# A nanobody against a DUF3489 domain: reading the interface

The target was a DUF3489 domain-containing protein from Alphaproteobacteria, possibly just one domain of it: MASQTPKSSNHKKSKANTAAVSKAATAKPSKLDRVVTLLRQKKGASLEELCTITGWQIHSVRGAIAGSLKKKGHVITSEKIDGIRRYRIGETE

The starting binder was a nanobody of 123 residues: QVQLQESGGGLVQAGGSLRLSCAASERLDDEYIVGWFRQAPGREREFLAQIDLYDGSTYYAESVKDRTTISRDNAKNTVYLEMNNLNADDTGIYFCAAKPFFGGPREEDFEYWGQGTQVTVSS

Backbone model:
């Protein structure tokens, strides 16, 4: 009957004592993975587009590009197209 | 097309201070980091400091951080470098440069370069 109901989200609002580990934030690194996926496309992505797909503020997106992706071994390149800088993962394959 | 122009170089006394300016010919957007390098005679160019035009955060080379300040005035498209307690080892050509915020510290990561300004420290 209600098998699709999200059952555990109710306790999340209690400011998650130990739930920090079980939250999707860490186990869902898909935001950073989504950034990588978009940056691998031929068109790459603008900072605004990356903010949209992650829900992050611009300085968090900038921090991921300058720090997190670099630590994972990605090589980032950019070029300006029509006045907008687009970022790509370059030669890391 | 952005060009960077350094000013404020010249002859300074040992123990004194310098204040350099780096003016951009066109607006650098806040996706850029502006840095300062210098090249002493017979040496490689070395990184000194950089400032993120978006949030004003700074990073300094360890060798100079205790006497160096980098700052910005985005409205004037200008970045400043101040350095105190100068000595003869500070003699050289000082360059400003700009890179994307994700570029590394190497020269090849900087897209725009000024032509440099000479600073000579006399005894």

On the target, the site joined a helical surface (Leu47, Ile58, His59, Arg62, Ile65, Ala66 and Lys70) to neighbouring strands (Ile76, Thr77, Ser78, Lys80, Arg85 and Tyr87). The nanobody reached it with all three binding loops, CDR1, CDR2 and CDR3. Numbering is sequential along each chain and follows no antibody scheme.

Nothing was measured in a laboratory: every structure was computed, and every effect was judged from the predicted interface. In each round a script mutated the template, meaning the best design so far.

## Contacts across the three loops

Round 1 changed the binder's Asp52 to Leu and Phe102 to Val. Asp52, in CDR2, had formed a salt bridge with target Arg62, while Phe102, in CDR3, had rested against target Ile65, Ala66, Ile76, Thr77, Ser78 and Tyr87. The pair scored far below the starting design and was dropped. No reliable binding pose emerged. Losing a charge and shrinking a large hydrophobic side chain could each have been responsible.

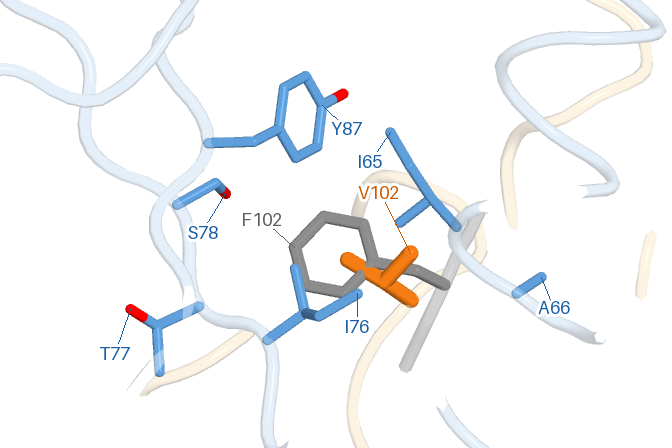
Phe102 to Val, with the old side chain in gray, the new one in orange, and target Ile65, Ala66, Ile76, Thr77, Ser78 and Tyr87 in blue. Each close-up shows one of several predicted models, with close polar atoms joined by dashes; some don't hold up in repeat predictions, and the text doesn't count them.

Round 2 combined Tyr32 to Glu in CDR1 with Gly103 to Leu in CDR3. Tyr32 had hydrogen-bonded to target Arg85, and Gly103 had made no lasting contact. Predicted binding was improved, and both mutations entered the template. Glu32 formed salt bridges with target Lys80 and Arg85, whereas Leu103 found no regular partner. An acid beside two basic residues offered the simplest explanation, although neither mutation was tested alone.

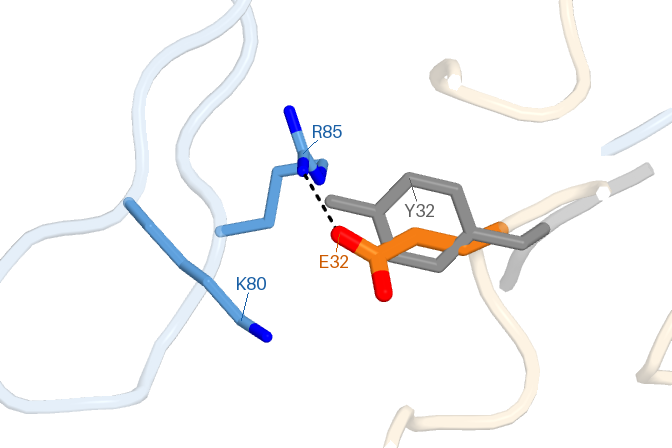
Tyr32 to Glu, beside target Lys80 and Arg85.

Round 3 changed Asp29 to Tyr and Phe102 to Leu. Asp29, in CDR1, had paired with target Lys80. Phe102 had retained its packing, and in this template its backbone also hydrogen-bonded to target Lys70. The combination was predicted to be very harmful and was discarded. The nanobody could not be placed with confidence. Leucine may have covered too little of the ring's patch, but the lost acid confounded that reading.

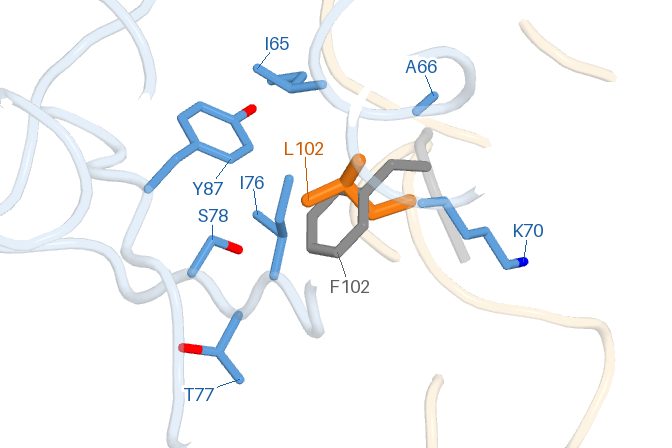
Phe102 to Leu, among target residues including Ile65, Lys70, Ile76 and Tyr87.

## CDR3 and the surface around target Ile65

In round 4 the mutation was Phe101 to Asp, at a CDR3 position that had lain against target Arg62, Ile65, Ala66 and Tyr87. Predicted binding was greatly reduced, so Phe101 stayed. The variant had no dependable pose. Even with an arginine nearby, a small acid was probably a poor match for this largely nonpolar surface, since burying a charge means stripping away its water.

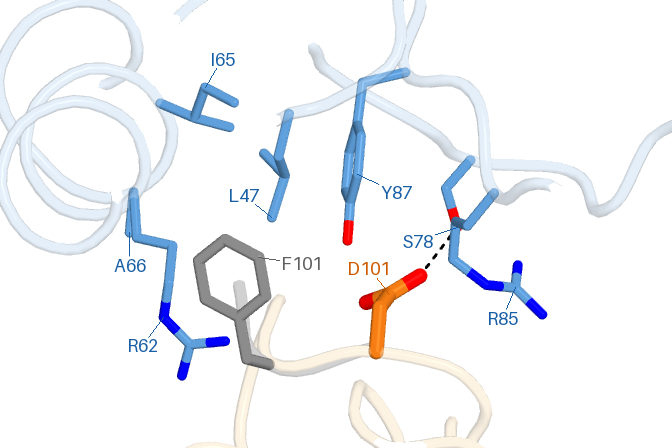
Phe101 to Asp, with nearby target residues including Arg62, Ile65, Ala66 and Tyr87.

Round 5 tried Phe101 to Trp, offering the same target residues a larger aromatic ring. It scored below the template and was not kept. Trp101 still touched target Arg62, Ile65 and Ala66, and it hydrogen-bonded to Tyr87. Elsewhere, however, binder Asp30 lost its backbone hydrogen bond to target Arg62, and binder Phe102 lost contact with target Ala66. The extra bulk may have nudged these neighbours out of place.

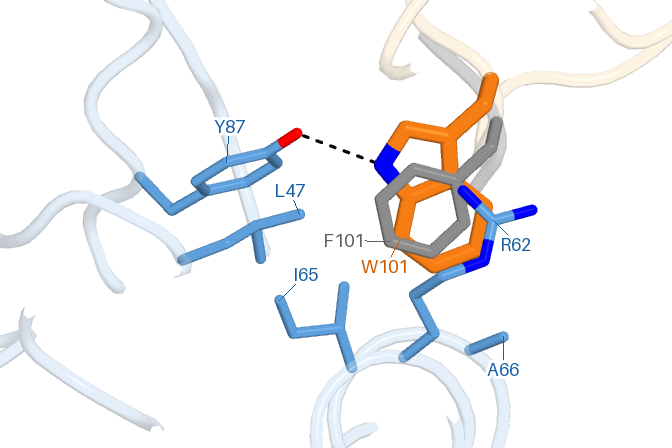
Phe101 to Trp, shown with target Leu47, Arg62, Ile65, Ala66 and Tyr87.

Round 6 changed Phe102 to Glu, replacing the ring that had stretched from the target's helical Ile65 and Ala66 to its strands. This was expected to hurt badly, and the template stood. Glu102 kept contact with target Ile65 and Tyr87, preserved the backbone bond to Lys70 and hydrogen-bonded to Ser78, but no longer covered Ala66, Ile76 or Thr77. The new polar bond apparently could not repay the lost packing.

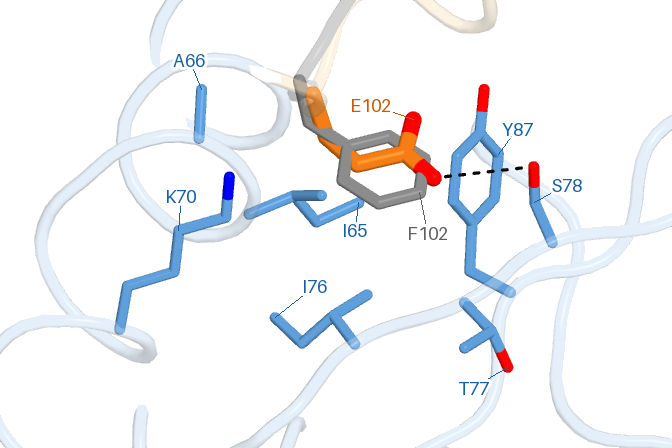
Phe102 to Glu, amid target residues including Ile65, Lys70, Ser78 and Tyr87.

Round 7 paired Asp30 to Asn with Phe101 to Lys. Asp30, in CDR1, had bonded to target Arg62 through its backbone, and Phe101 had leaned on that arginine and the adjoining hydrophobic patch. The variant fell far below the template and was set aside. Its placement was uncertain. Asparagine could in principle keep a backbone bond, so a lysine beside target Arg62 was the likelier culprit, though unproven.

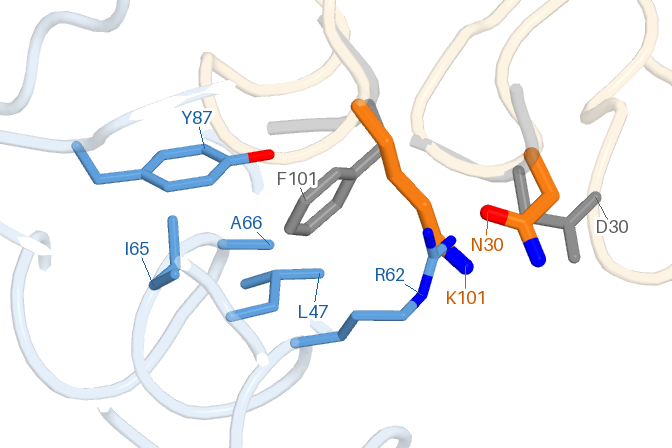
Phe101 to Lys and Asp30 to Asn, laid onto the earlier design's pose, with target Leu47, Arg62, Ile65, Ala66 and Tyr87.

Round 8 changed Glu31 to Pro and Phe102 to Gly. Glu31, in CDR1, had touched target Leu47 and Arg85 and hydrogen-bonded to Tyr87, a residue that binder Phe102 also contacted. Predicted binding dropped sharply, and neither mutation was retained. No convincing complex was modelled. Proline restricts a backbone, while glycine loosens it and offers no side chain, so both loops may have lost shape as well as contacts.

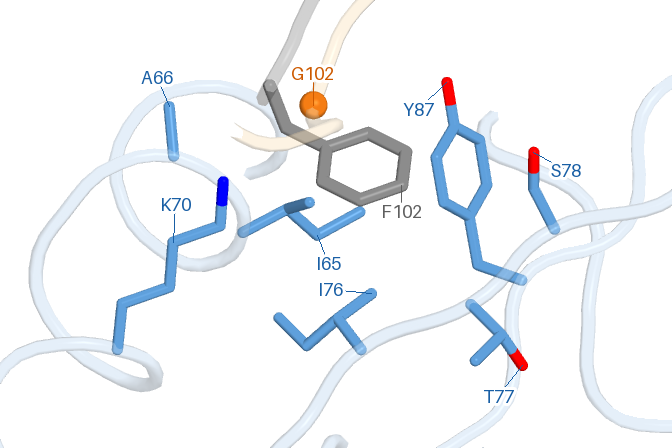
Phe102 to Gly, facing target residues including Ile65, Ala66, Ile76 and Tyr87.

## The neighbourhood of target Arg62

Round 9 brought together Glu31 to Arg and Tyr54 to Phe. Glu31 had contacted target Leu47, Arg85 and Tyr87, and Tyr54, in CDR2, had sat against target Ile58 and Arg62. Together they were predicted to be strongly harmful and were rejected. Arg31 touched only target Leu47, while Phe54 kept the tyrosine's partners and added target His59. Binder Asp29 and Asp30 also lost their respective bonds to target Lys80 and Arg62. The losses clustered in CDR1, which suggested the charge reversal as the cause without isolating it.

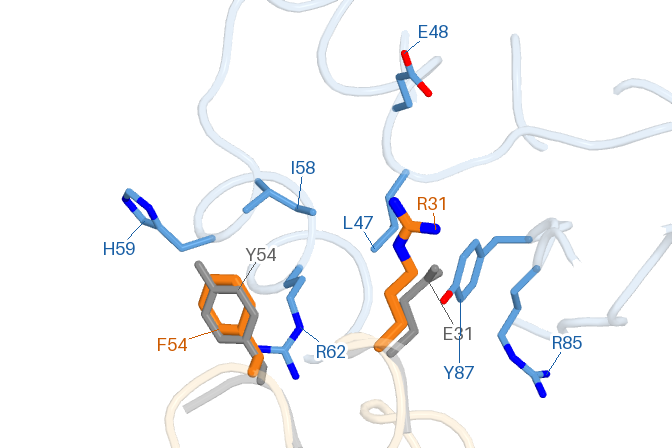
Glu31 to Arg and Tyr54 to Phe, with target residues including Leu47, Ile58, His59, Arg62, Arg85 and Tyr87.

Round 10 changed Asp52 to Gln, putting a neutral amide where an acid had paired with target Arg62. It scored far below the template, which was kept. Gln52 made no persistent contact, binder Asp30 lost its bond to target Arg62, and binder Tyr54 left target Ile58. Binder Asp29 gained contacts with target Lys80 and Arg85, as did binder Glu31 with target Tyr87, but these did not compensate. The original salt bridge seemed to steady the contacts around it.

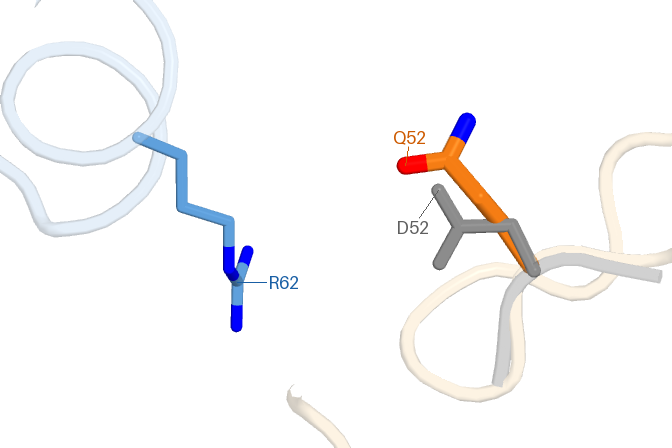
Asp52 to Gln, next to target Arg62.

In round 11, Asp52 to Ser swapped that partner of target Arg62 for a small hydroxyl side chain. Predicted binding was severely reduced, and the mutation was dropped. There was no trustworthy pose to inspect, but being small and polar appeared insufficient without the charge.

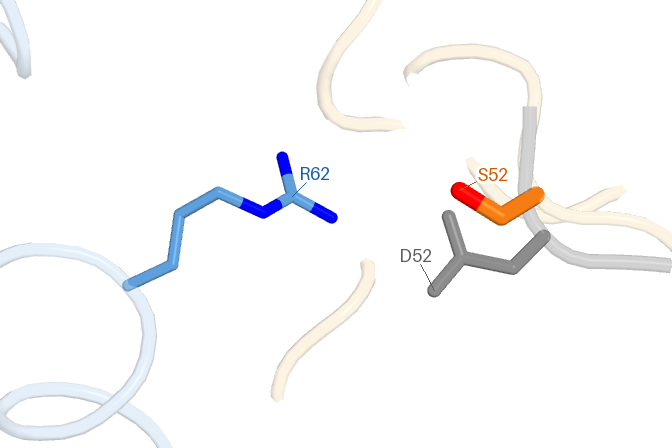
Asp52 to Ser, with target Arg62.

Round 12 tested Phe101 to Leu, where the ring had met target Arg62, Ile65, Ala66 and Tyr87. The mutation was expected to hurt greatly and was not adopted. The nanobody found no well-defined position. Leucine is hydrophobic but lacks the flat face that a ring can lay against arginine or tyrosine, so shape probably mattered here.

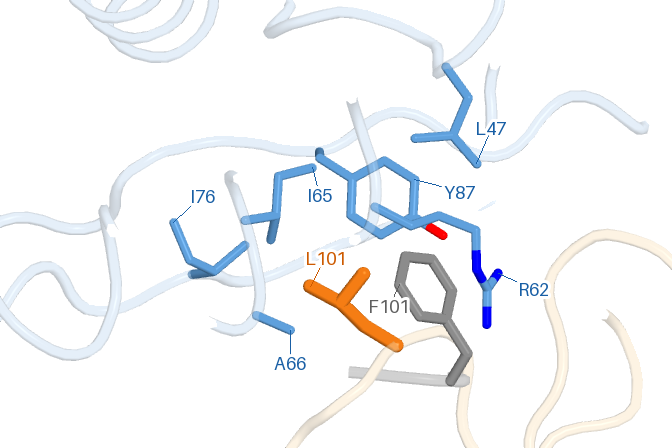
Phe101 to Leu, among target Leu47, Arg62, Ile65, Ala66, Ile76 and Tyr87.

Round 13 changed Asp52 to Glu, lengthening the acid that had bridged to target Arg62 by one carbon. It scored below the template, though by less than the glutamine or serine had, and Asp52 remained. Glu52 preserved the salt bridge, so the contacts alone did not explain the decline. The longer, more flexible side chain may have fitted the gap less well.

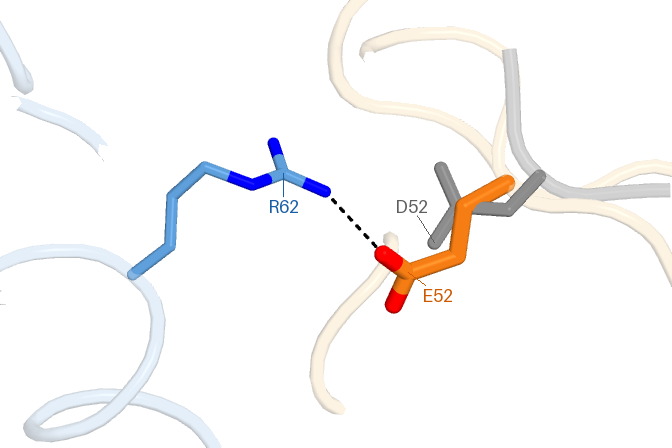
Asp52 to Glu, alongside target Arg62.

Round 14 introduced Phe101 to Ile, replacing the ring beside target Arg62, Ile65, Ala66 and Tyr87. This was predicted to be very harmful, leaving the template as it was. No pose could be assigned confidently. Like the leucine result, it suggested that a branched aliphatic group could not stand in for an aromatic one.

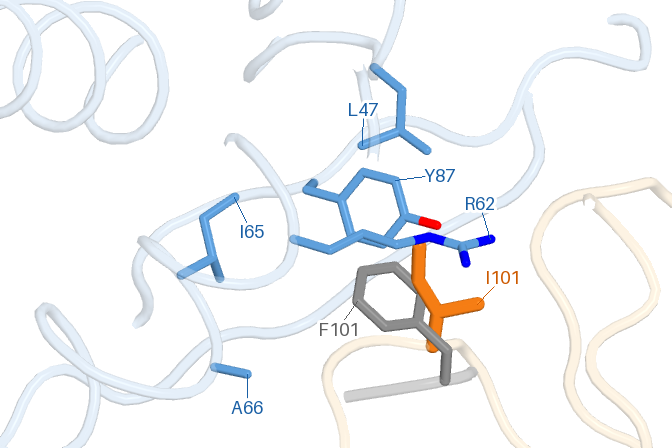
Phe101 to Ile, near target Leu47, Arg62, Ile65, Ala66 and Tyr87.

Round 15 tried Asp52 to Tyr, exchanging the acid paired with target Arg62 for a ring. Predicted binding fell steeply, and the variant was discarded. Its binding geometry was unresolved. Tyrosine can stack against arginine, but this position seemed to call for a compact negative charge.

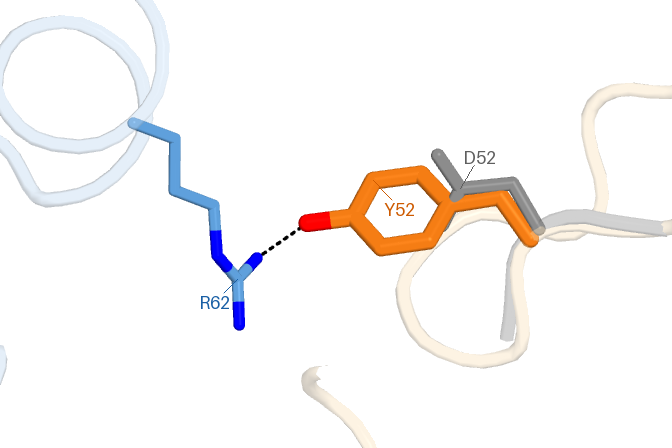
Asp52 to Tyr, drawn with target Arg62.

## CDR1, CDR3 and the target's strands

Round 16 changed Glu32 to Arg, at the position that had formed salt bridges with target Lys80 and Arg85. It scored far below the template, so Glu32 was retained. No reliable arrangement of the two chains emerged. Repulsion was a likely cause, since designs with either neutral tyrosine or acidic glutamate here had engaged this basic patch.

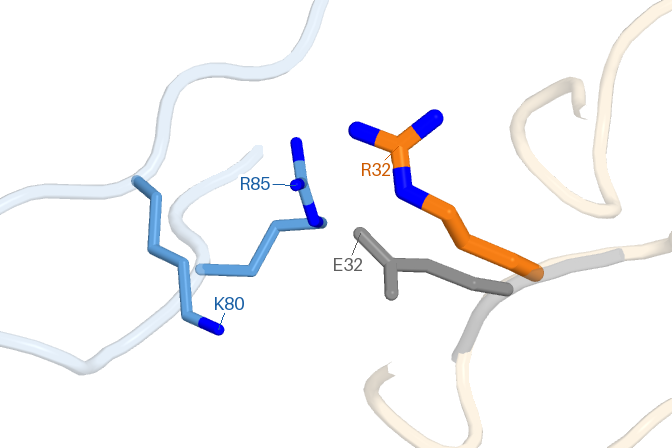
Glu32 to Arg, beside target Lys80 and Arg85.

Round 17 combined Pro100 to Trp with Phe101 to Asp in CDR3. Pro100 had rested on target Arg85, and Phe101 on target Arg62, Ile65, Ala66 and Tyr87. The pair was expected to hurt severely and was not carried forward. The pose was again uncertain. Asp101 alone had already caused a large predicted loss, so the round showed little about Trp100 except that it provided no rescue.

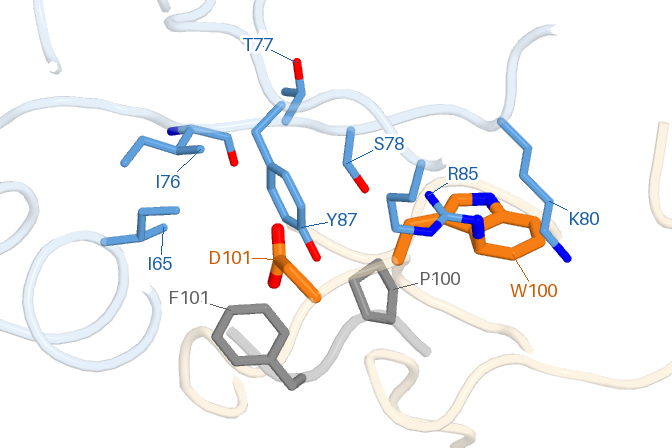
Phe101 to Asp and Pro100 to Trp, with target residues including Ile65, Lys80, Arg85 and Tyr87.

Round 18 changed Asp29 to Ser, replacing a CDR1 acid that had paired with target Lys80. The mutation was predicted to be helpful, and the variant became the template. Ser29 had no consistent target partner, and binder Glu31 stopped packing against target Arg85, so the contacts did not account for the gain. Perhaps the bridge was dispensable because binder Glu32 already engaged the same lysine.

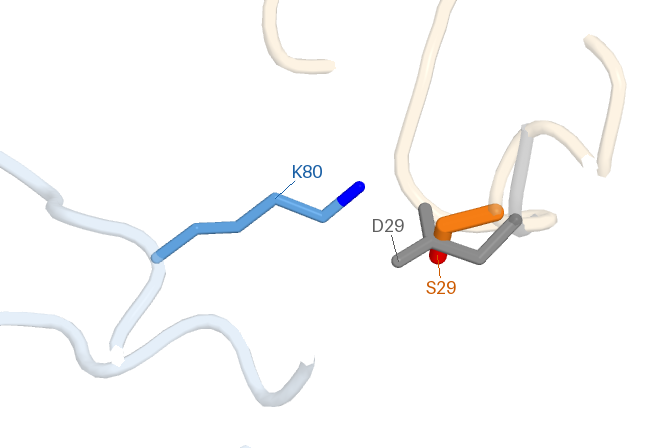
Asp29 to Ser, near target Lys80.

Round 19 changed Ile33 to Ala, at a CDR1 position with no sustained target contact. Predicted binding was improved, and Ala33 joined the template. The alanine likewise made no lasting contact, and binder Phe101 lost touch with target Ala66. The contacts gave no explanation, though a smaller side chain might have let the loop settle differently.

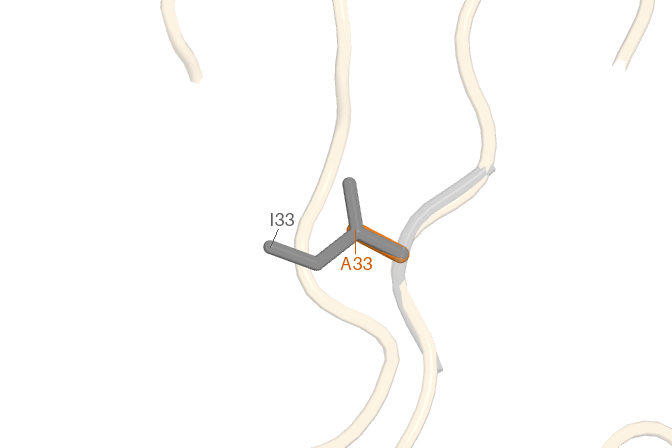
Ile33 to Ala, with no target residue close enough to be drawn.

## The interface as a whole

The best design carried Asp29 to Ser, Tyr32 to Glu, Ile33 to Ala and Gly103 to Leu. It scored far above the start, and its interface was predicted with confidence.

Its sequence was: QVQLQESGGGLVQAGGSLRLSCAASERLSDEEAVGWFRQAPGREREFLAQIDLYDGSTYYAESVKDRTTISRDNAKNTVYLEMNNLNADDTGIYFCAAKPFFLGPREEDFEYWGQGTQVTVSS

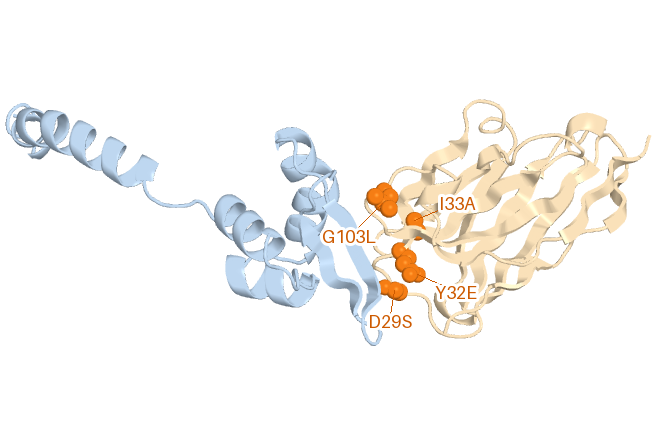
The whole final complex, with the target in pale blue, the binder in pale orange and the side chains that differ from the start as orange spheres.

The predictions favored a binder with an aromatic centre flanked by acids. Binder Phe101 and Phe102 covered the surface around target Ile65 and Tyr87, and every variant that replaced either scored lower. At position 101, tryptophan cost less than aliphatic or acidic side chains. At position 102 only glutamate was tested alone, so the case against smaller nonpolar residues was less direct.

Around that centre, the favored designs matched the target's positive charges. Binder position 52 did best with aspartate against target Arg62, with glutamate second and neutral residues far behind. Binder Glu32 paired with target Lys80 and Arg85, and in the final model binder Glu31 contacted target Leu47, Arg85 and Tyr87. The binder's Asp30 backbone, Tyr54, Pro100 and Glu111 (which bridged to target Arg85) completed the interface, although their individual contributions were not isolated.

At binder positions 29 and 33, the predictions preferred serine and alanine, small residues with no stable target contact, so not every salt bridge was worth keeping. They argued against giving up either phenylalanine, removing the charge at position 52, or pointing positive side chains at this already basic site.